The target is a DUF3291 domain-containing protein from Actinomycetes.

Target sequence: MLRTGWQAGPASGGPVLVAVTDFHATRRRDLLAVARAGRSLANAWPSMPGAVGMWLWTMPLAGRSGSVSVWTSEDALKSFVRRPPHTQIVRRFANAGTLHTHRWWMPEFDRDQAWRTSREHLVPKK

Starting nanobody, numbered sequentially along its chain: QVQLVESGGGLVQPGRSLRLSCAASGYTISYNQVAWYRQAPGKQRELVASIYDFGITVYADSVKGRFTISRDNGKNTVYLQMNSLKPEDTAVYYCNVKSRDYWGQGTQVTVSS

Structure prediction before any mutation:
């Protein structure tokens, strides 16, 4: 698994909502295009309303790519996912693979724990 | 365990409407991508519509403005409202829970004079 560094957003504190996206590409060429689109979205993170931060990740051999994002509210996450830049990406890749999603609340934000729990959703232990 | 049951297909005249249902049991379909696919005889299965978390929807160009996908989480069911049906919409329609690759058995839609 390849992961970016933490991309900080403008928000902090309190309980947080962690959102995991996991795209399973049908073709390897589409995986690169999805990863590039994800990086373009991440460039806006410093000013993303309600965002605490995020990582991008990829598992090239498994044909998977996605994100882990952290939000101060469900409304902040909803607003982000419904904005045209994000919806355009969903439409572009709707026929290129399958999107899996997970989300949960952390009562107190701990960046290392947010990543560990997200990874357990992505790569279940045996 | 997990079962997807499509219903609502039938034979209709061009210009009429049908509403397909996909009822899930043994699995909660909230938050995950659910899609309708269709397959006409001799053709590859094609994506018709998808619904994502927060009600984001995607449609094939051939059905935009005519078909509407929706979800009722309380009934664990996804719907496809098909308006202004055309003969080229004739196919077996399948629902699919994309994250688990679960498929229903399909429901036949035939649009003919």
């Amino acid at each position: 698994m390849l992961r970016t560094g933490w991309q900080a957003g403008p928000a902090s504190g309190g309980p947080v909502l962690v959102a995991v996206t996991d795209f399973h590409a049908t073709r390897r060429r589409d995986l690169l295009a999805v990863a590039r689109a994800g990086r373009s979205l991440a460039n806006a993170w410093p000013s993303m309303p309600g965002a605490v931060g995020m990582w991008l990740w990829t598992m090239p051999l498994a044909g998977r790519s996605g994100s882990v994002s952290v939000w101060t509210s469900e409304d902040a996450l909803k607003s982000f996912v419904r904005r045209p830049p994000h919806t355009q990406i969903v439409r572009r890749f709707a026929n290129a693979g399958t999107l899996h999603t997970h989300r949960w609340w952390m009562p107190e934000f701990d960046r290392d724990q947010a990543w560990r729990t997200s990874r357990e959703h992505l790569v279940p232990k045996k | 365990q997990v079962q997807l049951v499509e219903s609502g297909g039938g034979l209709v005249q061009p210009g009429r409407s049908l509403r397909l249902s996909c009822a899930a049991s043994g699995y909660t379909i909230s938050y995950n991508q659910v899609a309708w696919y269709r397959q006409a005889p001799g053709k590859q299965r094609e994506l018709v519509a998808s619904i994502y978390d927060f009600g984001i929807t995607v449609y094939a160009d051939s059905v935009k403005g005519r078909f509407t996908i929706s979800r009722d989480n309380g009934k664990n069911t996804v719907y496809l409202q098909m308006n202004s049906l055309k003969p080229e919409d004739t196919a077996v329609y399948y629902c699919n829970v994309k994250s688990r690759d679960y498929w229903g058995q399909g429901t036949q839609v035939t649009v003919s004079s």

Every structure and binding outcome here is a computed prediction, with no measurement behind it.

Q: In CDR1, the binder's Tyr31 rests on target Arg103 and makes a backbone hydrogen bond to Thr101. In CDR2, Gly55 grazes target Arg82. Is p.Tyr31Val/p.Gly55Asp affinity-enhancing, affinity-reducing or neutral?

A: Affinity-enhancing, by prediction, so this becomes the parent sequence. Val31 keeps the backbone bond but loses Arg103, and Asp55 only grazes Arg82. A negative charge near that arginine may help, but neither edit can be credited separately.

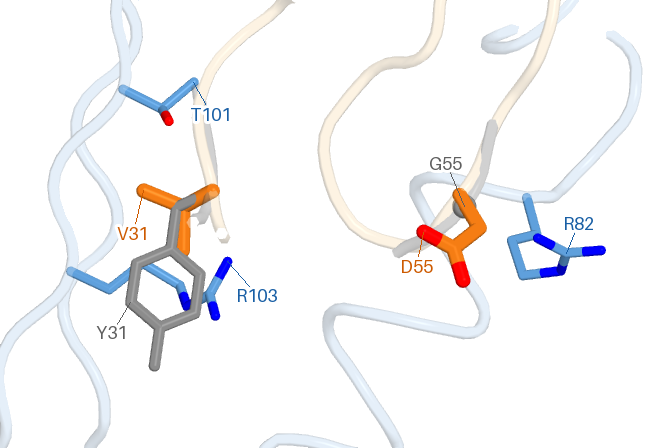
p.Tyr31Val/p.Gly55Asp near target Arg82, Thr101 and Arg103, with old side chains gray, new ones orange and target residues blue. Dashes in these pictures mark polar contacts in a single prediction; the discussion ignores those that don't recur across predictions.

Q: CDR2's Ile56 lies against the target's helical Val81, Arg82 and Thr87, while Thr57 has no steady contact. How does p.Ile56Thr/p.Thr57Ser compare with the parent sequence?

A: It probably underperforms by far, and no reliable binding pose emerges. Smaller, polar threonine plausibly covers the helical surface less well, though Ser57 may contribute.

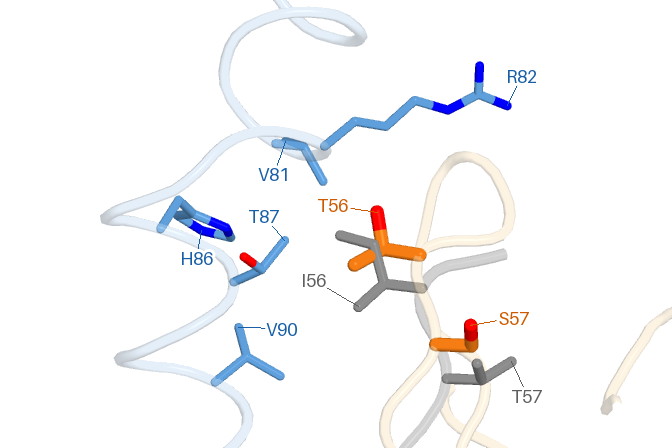
p.Ile56Thr/p.Thr57Ser beside target Val81, Arg82 and Thr87.

Q: CDR2's Phe54 nestles among target Glu74, Leu77, Lys78, Val81 and Arg103, its backbone hydrogen-bonding to Arg82. CDR3's Ser99 brushes target His100. For p.Phe54Glu/p.Ser99His, indicate the direction of any change in binding.

A: Downward: predicted binding deteriorates sharply, leaving the pose uncertain. The likelier culprit is a charge replacing a ring against leucine and valine.

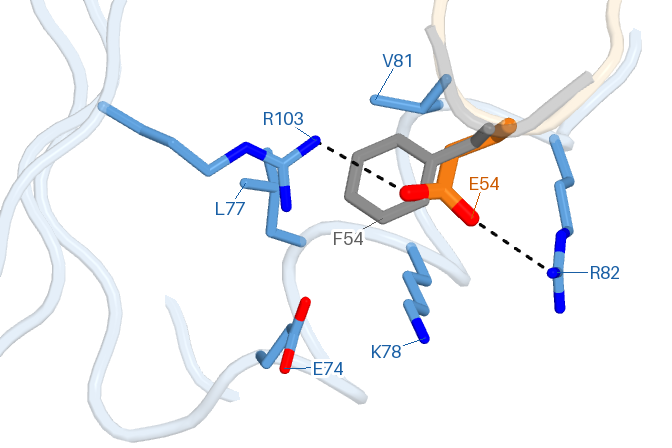
p.Phe54Glu among target Glu74, Leu77, Lys78 and Val81.

Q: Phe54 fills that helical pocket, and Asp55 skims target Arg82. Which way does binding move with p.Phe54Ser/p.Asp55Tyr?

A: Steeply downward in the prediction, with no dependable pose. Serine probably leaves the pocket empty, and a ring one position along does not rescue the variant.

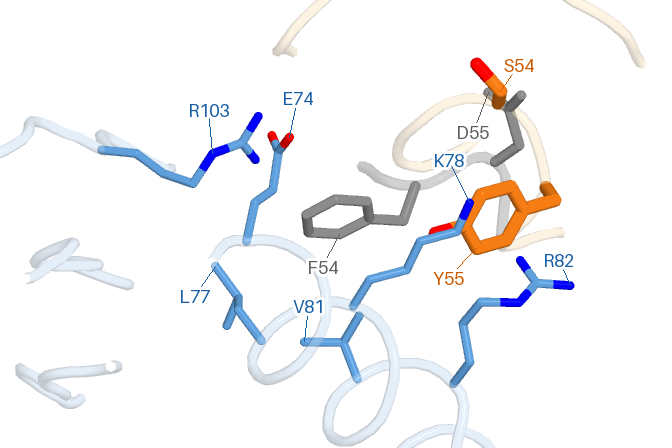
p.Phe54Ser/p.Asp55Tyr, laid onto the parent's pose, near target Leu77, Val81 and Arg82.

Q: CDR2's Val58 contacts target Arg91 and Ala94, and CDR3's Lys98 just reaches target Thr98. Would p.Val58Thr/p.Lys98Tyr make the complex more or less stable?

A: About equally stable, as modelled, so the parent sequence stays. Threonine, shaped like valine, keeps both contacts. Tyr98 lies against target Thr98 and His100 without net benefit.

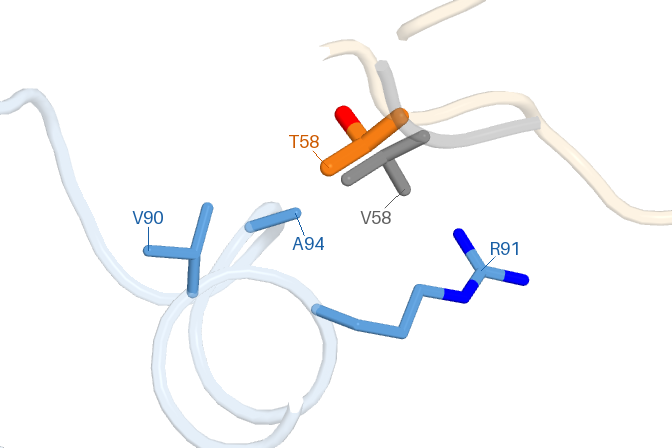
p.Val58Thr beside target Val90, Arg91 and Ala94.

Q: CDR2's Asp53 forms a salt bridge with target Arg103, and Val58 meets target Arg91 and Ala94. Classify the effect of p.Asp53Glu/p.Val58Ile on affinity.

A: Predicted to be affinity-reducing. Glu53 keeps the bridge and adds a hydrogen bond to target Thr101, while Ile58 trades Ala94 for Val90. Isoleucine may be too bulky here, but the contacts do not clearly explain the loss.

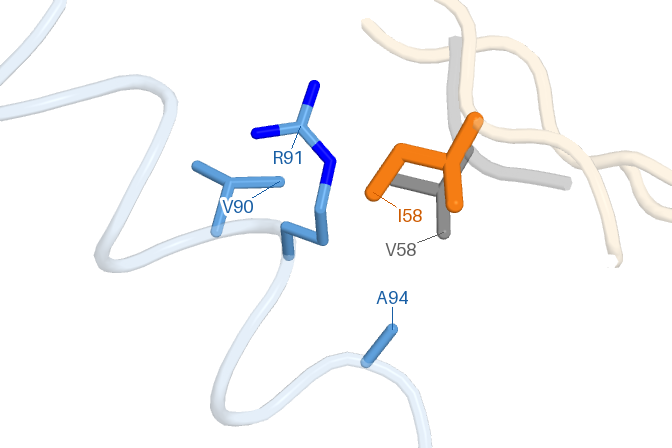
p.Val58Ile beside target Val90, Arg91 and Ala94.

Q: CDR1's Gln33 hydrogen-bonds to the backbone of target Leu99, in a strand. Evaluate p.Gln33Arg against the parent sequence.

A: It probably outperforms the parent sequence, and so replaces it. Arg33 gives up the hydrogen bond and lies against target Thr98. Its long side chain may cover the strand well enough to outweigh the lost bond.

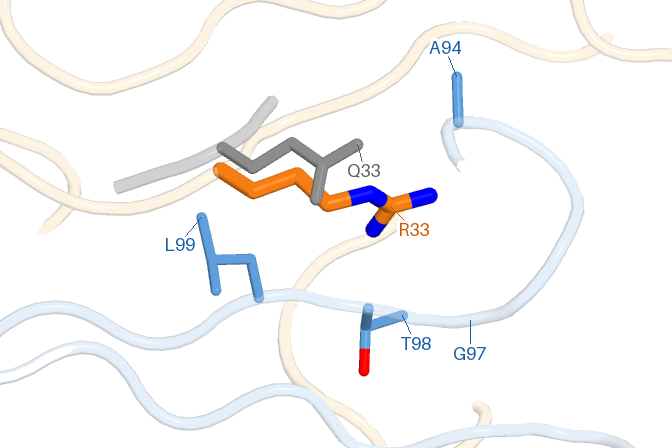
p.Gln33Arg beside target Thr98 and Leu99.

Q: CDR2's Tyr52 sits against target Val90 and Leu99, and Thr57 grazes target Arg91. For p.Tyr52Ser/p.Thr57Ser, indicate any change in binding.

A: Downward: computed binding deteriorates greatly, and no trustworthy pose remains. Serine is presumably too short to span these hydrophobic residues, one helical and one in a strand. Ser57 could share the blame.

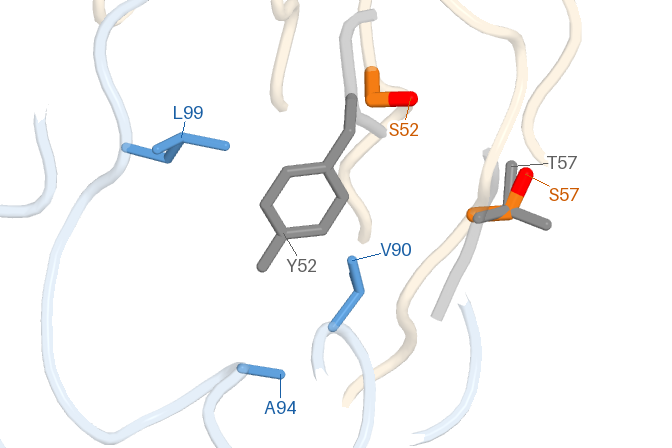
p.Tyr52Ser/p.Thr57Ser near target Val90, Ala94 and Leu99.

Q: Tyr52 spans target Val90 and Leu99, while Ser99 lightly touches target Thr98 and His100. Which way does binding move with p.Tyr52Leu/p.Ser99Gln?

A: Far downward, by prediction. Leu52 hardly reaches Val90 and loses Leu99. Gln99 meets target Gly97 and hydrogen-bonds to Thr98's side chain and backbone, evidently without compensating. Hydrophobicity alone seems insufficient at position 52.

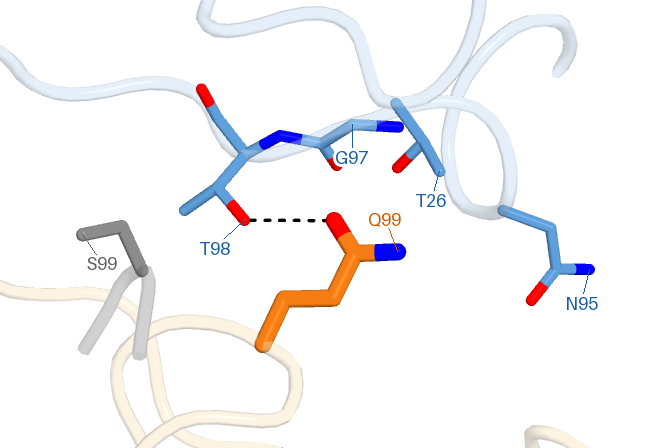
p.Ser99Gln near target Gly97 and Thr98, with the old binder laid onto the new pose.

Q: With Tyr52 on target Val90 and Leu99, and Val58 on Arg91 and Ala94, would p.Tyr52Asn/p.Val58Phe make the complex more or less stable?

A: Much less stable in the model, which cannot place the binder reliably. Asparagine lacks tyrosine's broad face, and phenylalanine may crowd valine's site. Either could be responsible.

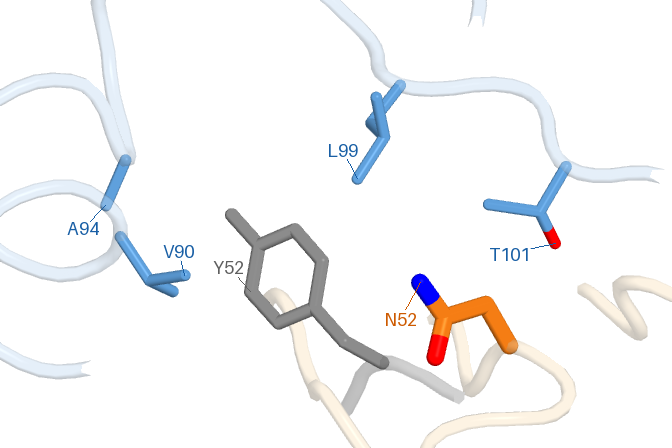
p.Tyr52Asn near target Val90 and Leu99.

Q: The binder's Lys98 now rests on target His100. Classify the effect of p.Lys98Leu on affinity.

A: Predicted to be neutral, and it is not kept. Leu98 still rests on His100 and makes backbone hydrogen bonds to target Thr98 and His100. Lysine's charge appears dispensable.

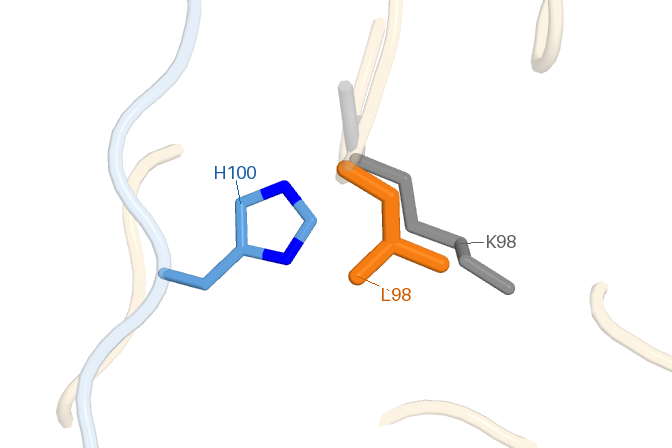
p.Lys98Leu beside target His100.

Q: Arg33 lies on target Thr98, and Ser99 brushes target Thr98 and His100. Evaluate p.Arg33Gln/p.Ser99Ala against the parent sequence.

A: It probably underperforms. Gln33 touches Thr98 and regains its bond to target Leu99's backbone, while Ala99's backbone bonds to Thr98. The loss fits the earlier preference for arginine, though alanine's share is unknown.

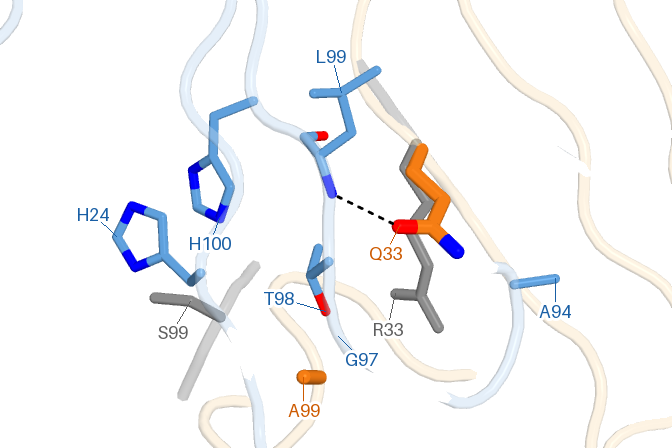
p.Arg33Gln/p.Ser99Ala beside target Thr98, Leu99 and His100.

Q: Asp53 pairs with target Arg103, and Ile56 covers target Val81, Arg82 and Thr87. For p.Asp53Asn/p.Ile56Glu, indicate any change in binding.

A: Downward: predicted binding deteriorates severely, with no secure pose. One edit removes a charge beside arginine and the other puts one against valine, so both may hurt.

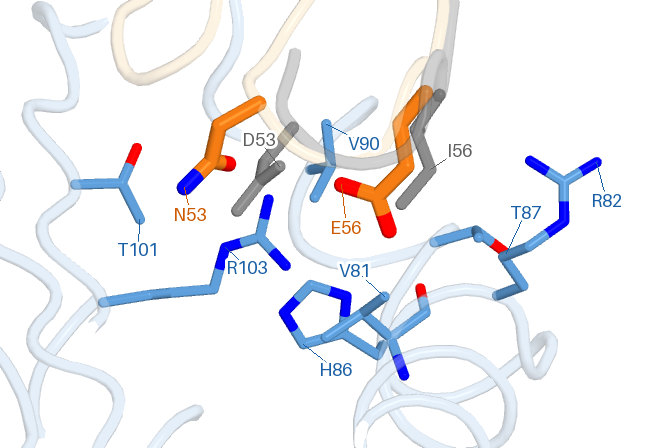
p.Asp53Asn/p.Ile56Glu, laid onto the parent's pose, near target Val81, Thr87 and Arg103.

Q: Asp53 makes the salt bridge to target Arg103. Which way does binding move with p.Asp53Ser alone?

A: Sharply downward, as computed, and the pose becomes uncertain. This edit isolates position 53 and suggests that an acidic side chain matters in this arginine-rich neighbourhood.

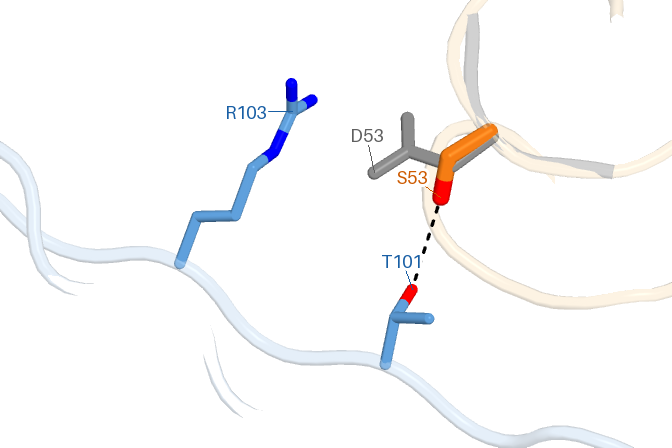
p.Asp53Ser near target Thr101 and Arg103.

Q: Arg33 contacts target Thr98, and Ile56 contacts target Val81, Arg82 and Thr87. Would p.Arg33Leu/p.Ile56Phe make the complex more or less stable?

A: Far less stable by prediction, without a credible pose. Position 56 may need isoleucine's shape as well as its hydrophobicity, although losing Arg33 confounds that reading.

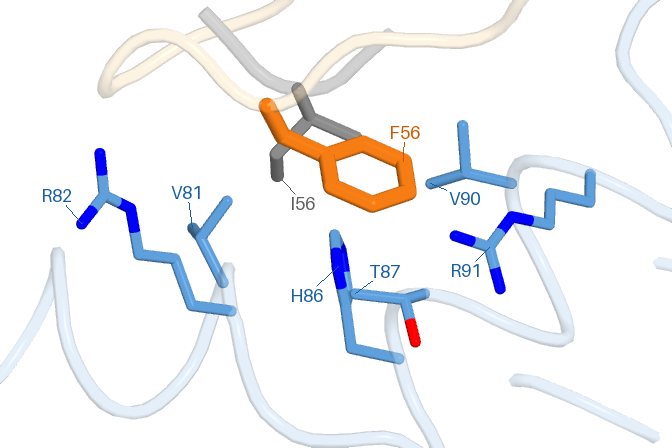
p.Ile56Phe beside target Val81, Arg82 and Thr87.

Q: Phe54 occupies the pocket around target Leu77 and Val81, and Val58 touches target Arg91 and Ala94. Classify the effect of p.Phe54Asn/p.Val58Ile on affinity.

A: Predicted to be strongly affinity-reducing, with the pose unresolved. As with glutamate and serine, a polar residue probably cannot replace the ring, and Ile58 may add to the cost.

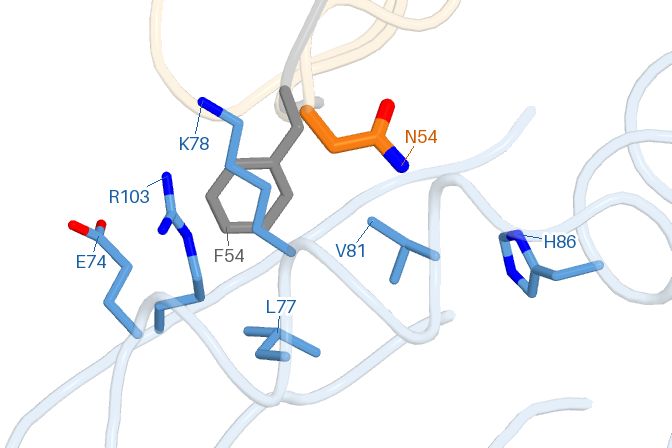
p.Phe54Asn, laid onto the parent's pose, among target Leu77, Lys78 and Val81.

Q: Val31's backbone bonds to target Thr101, and Asp53 pairs with target Arg103. Evaluate p.Val31Tyr/p.Asp53Glu against the parent sequence.

A: It probably outperforms, and becomes the new parent sequence. Tyr31 keeps the backbone bond and lies on Arg103, which Phe54 no longer touches. Glu53 stays acidic but rests on target Val81 with no salt bridge, so that bridge seems not to be essential. The binder's Tyr27 and Asn32 gain hydrogen bonds to target His100, which Tyr27 also leans on. CDR1 may be better seated, but each edit appeared earlier in a weaker design, so context seems to matter.

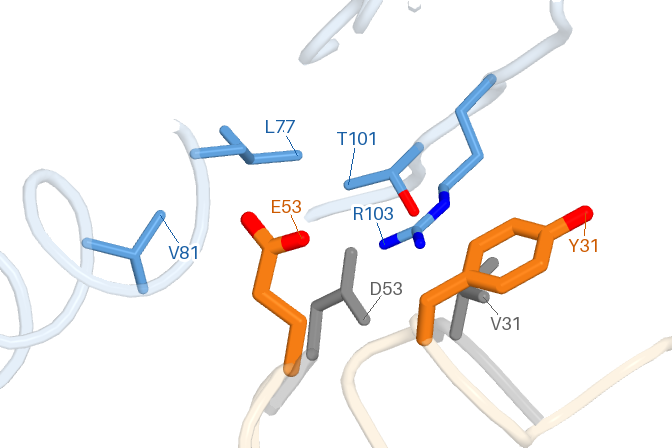
p.Val31Tyr/p.Asp53Glu near target Val81, Thr101 and Arg103.

Q: Tyr31 rests on target Arg103 and Lys98 on target His100, and their backbones bond to target Thr101 and Thr98 respectively. For p.Tyr31His/p.Lys98Leu, indicate any change in binding.

A: Downward: modelled binding deteriorates. All those contacts persist and Phe54 regains Arg103, so contacts do not explain it. Leu98 was neutral in an earlier round, which points tentatively to histidine.

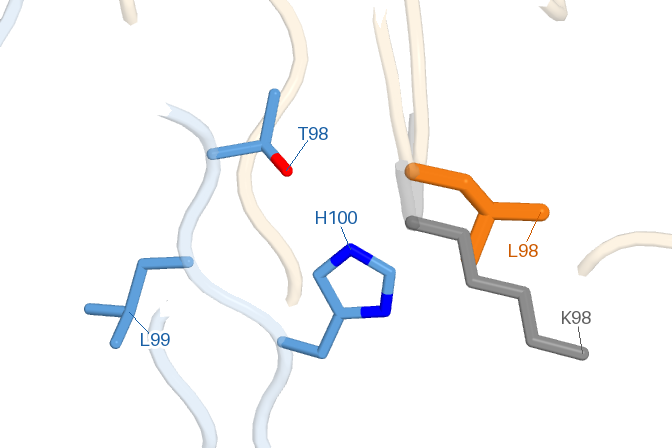
p.Lys98Leu beside target Thr98, Leu99 and His100.

Q: The binder's Ser99 now touches target His24, in a strand. Which way does binding move with p.Ser99His?

A: Nowhere; predicted binding stays about flat, and the parent sequence stands. His99 keeps the same contact. This tolerance supports blaming Glu54 for the earlier loss with p.Phe54Glu/p.Ser99His.

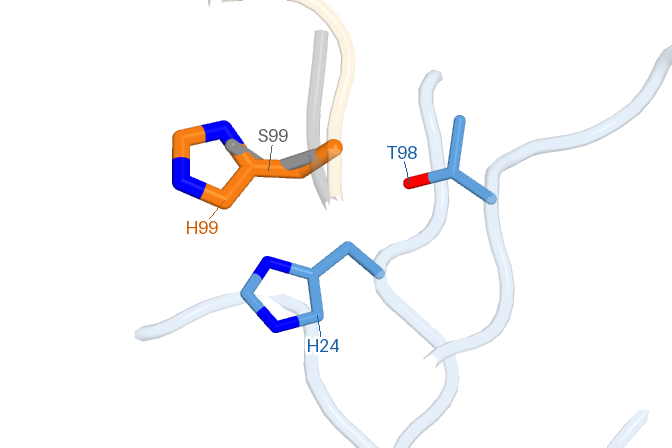
p.Ser99His near target His24 and Thr98.

The best design carries p.Gln33Arg/p.Asp53Glu/p.Gly55Asp, with Tyr31 restored. It is predicted to bind far better than the starting nanobody, and its modelled interface is well defined.

Final sequence: QVQLVESGGGLVQPGRSLRLSCAASGYTISYNRVAWYRQAPGKQRELVASIYEFDITVYADSVKGRFTISRDNGKNTVYLQMNSLKPEDTAVYYCNVKSRDYWGQGTQVTVSS

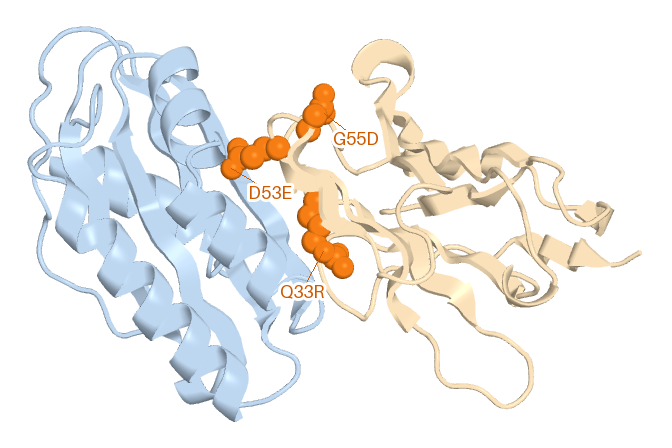
The final complex, with the target pale blue, the binder pale orange and side chains that differ from the start as orange spheres.

The predictions favor a binder whose CDR2 covers the target's helical surface with large nonpolar groups: Phe54 around target Leu77 and Val81, Ile56 over Val81, Arg82 and Thr87, and Tyr52 across Val90 and Leu99. Every variant altering these three positions fares far worse, though always alongside a second edit. The models also favor an acidic residue at binder position 53 and a compact valine or threonine at 58.

Along the target's strand from Thr98 to Arg103, the predictions favor Arg33 in CDR1, with Tyr27, Tyr31 and Asn32 supplying hydrogen bonds to target His100 and Thr101. Binder positions 98 and 99 are more forgiving. The choices to avoid are small or polar replacements for Tyr52, Phe54 and Ile56, an uncharged residue at 53, and probably extra bulk at 56 or 58.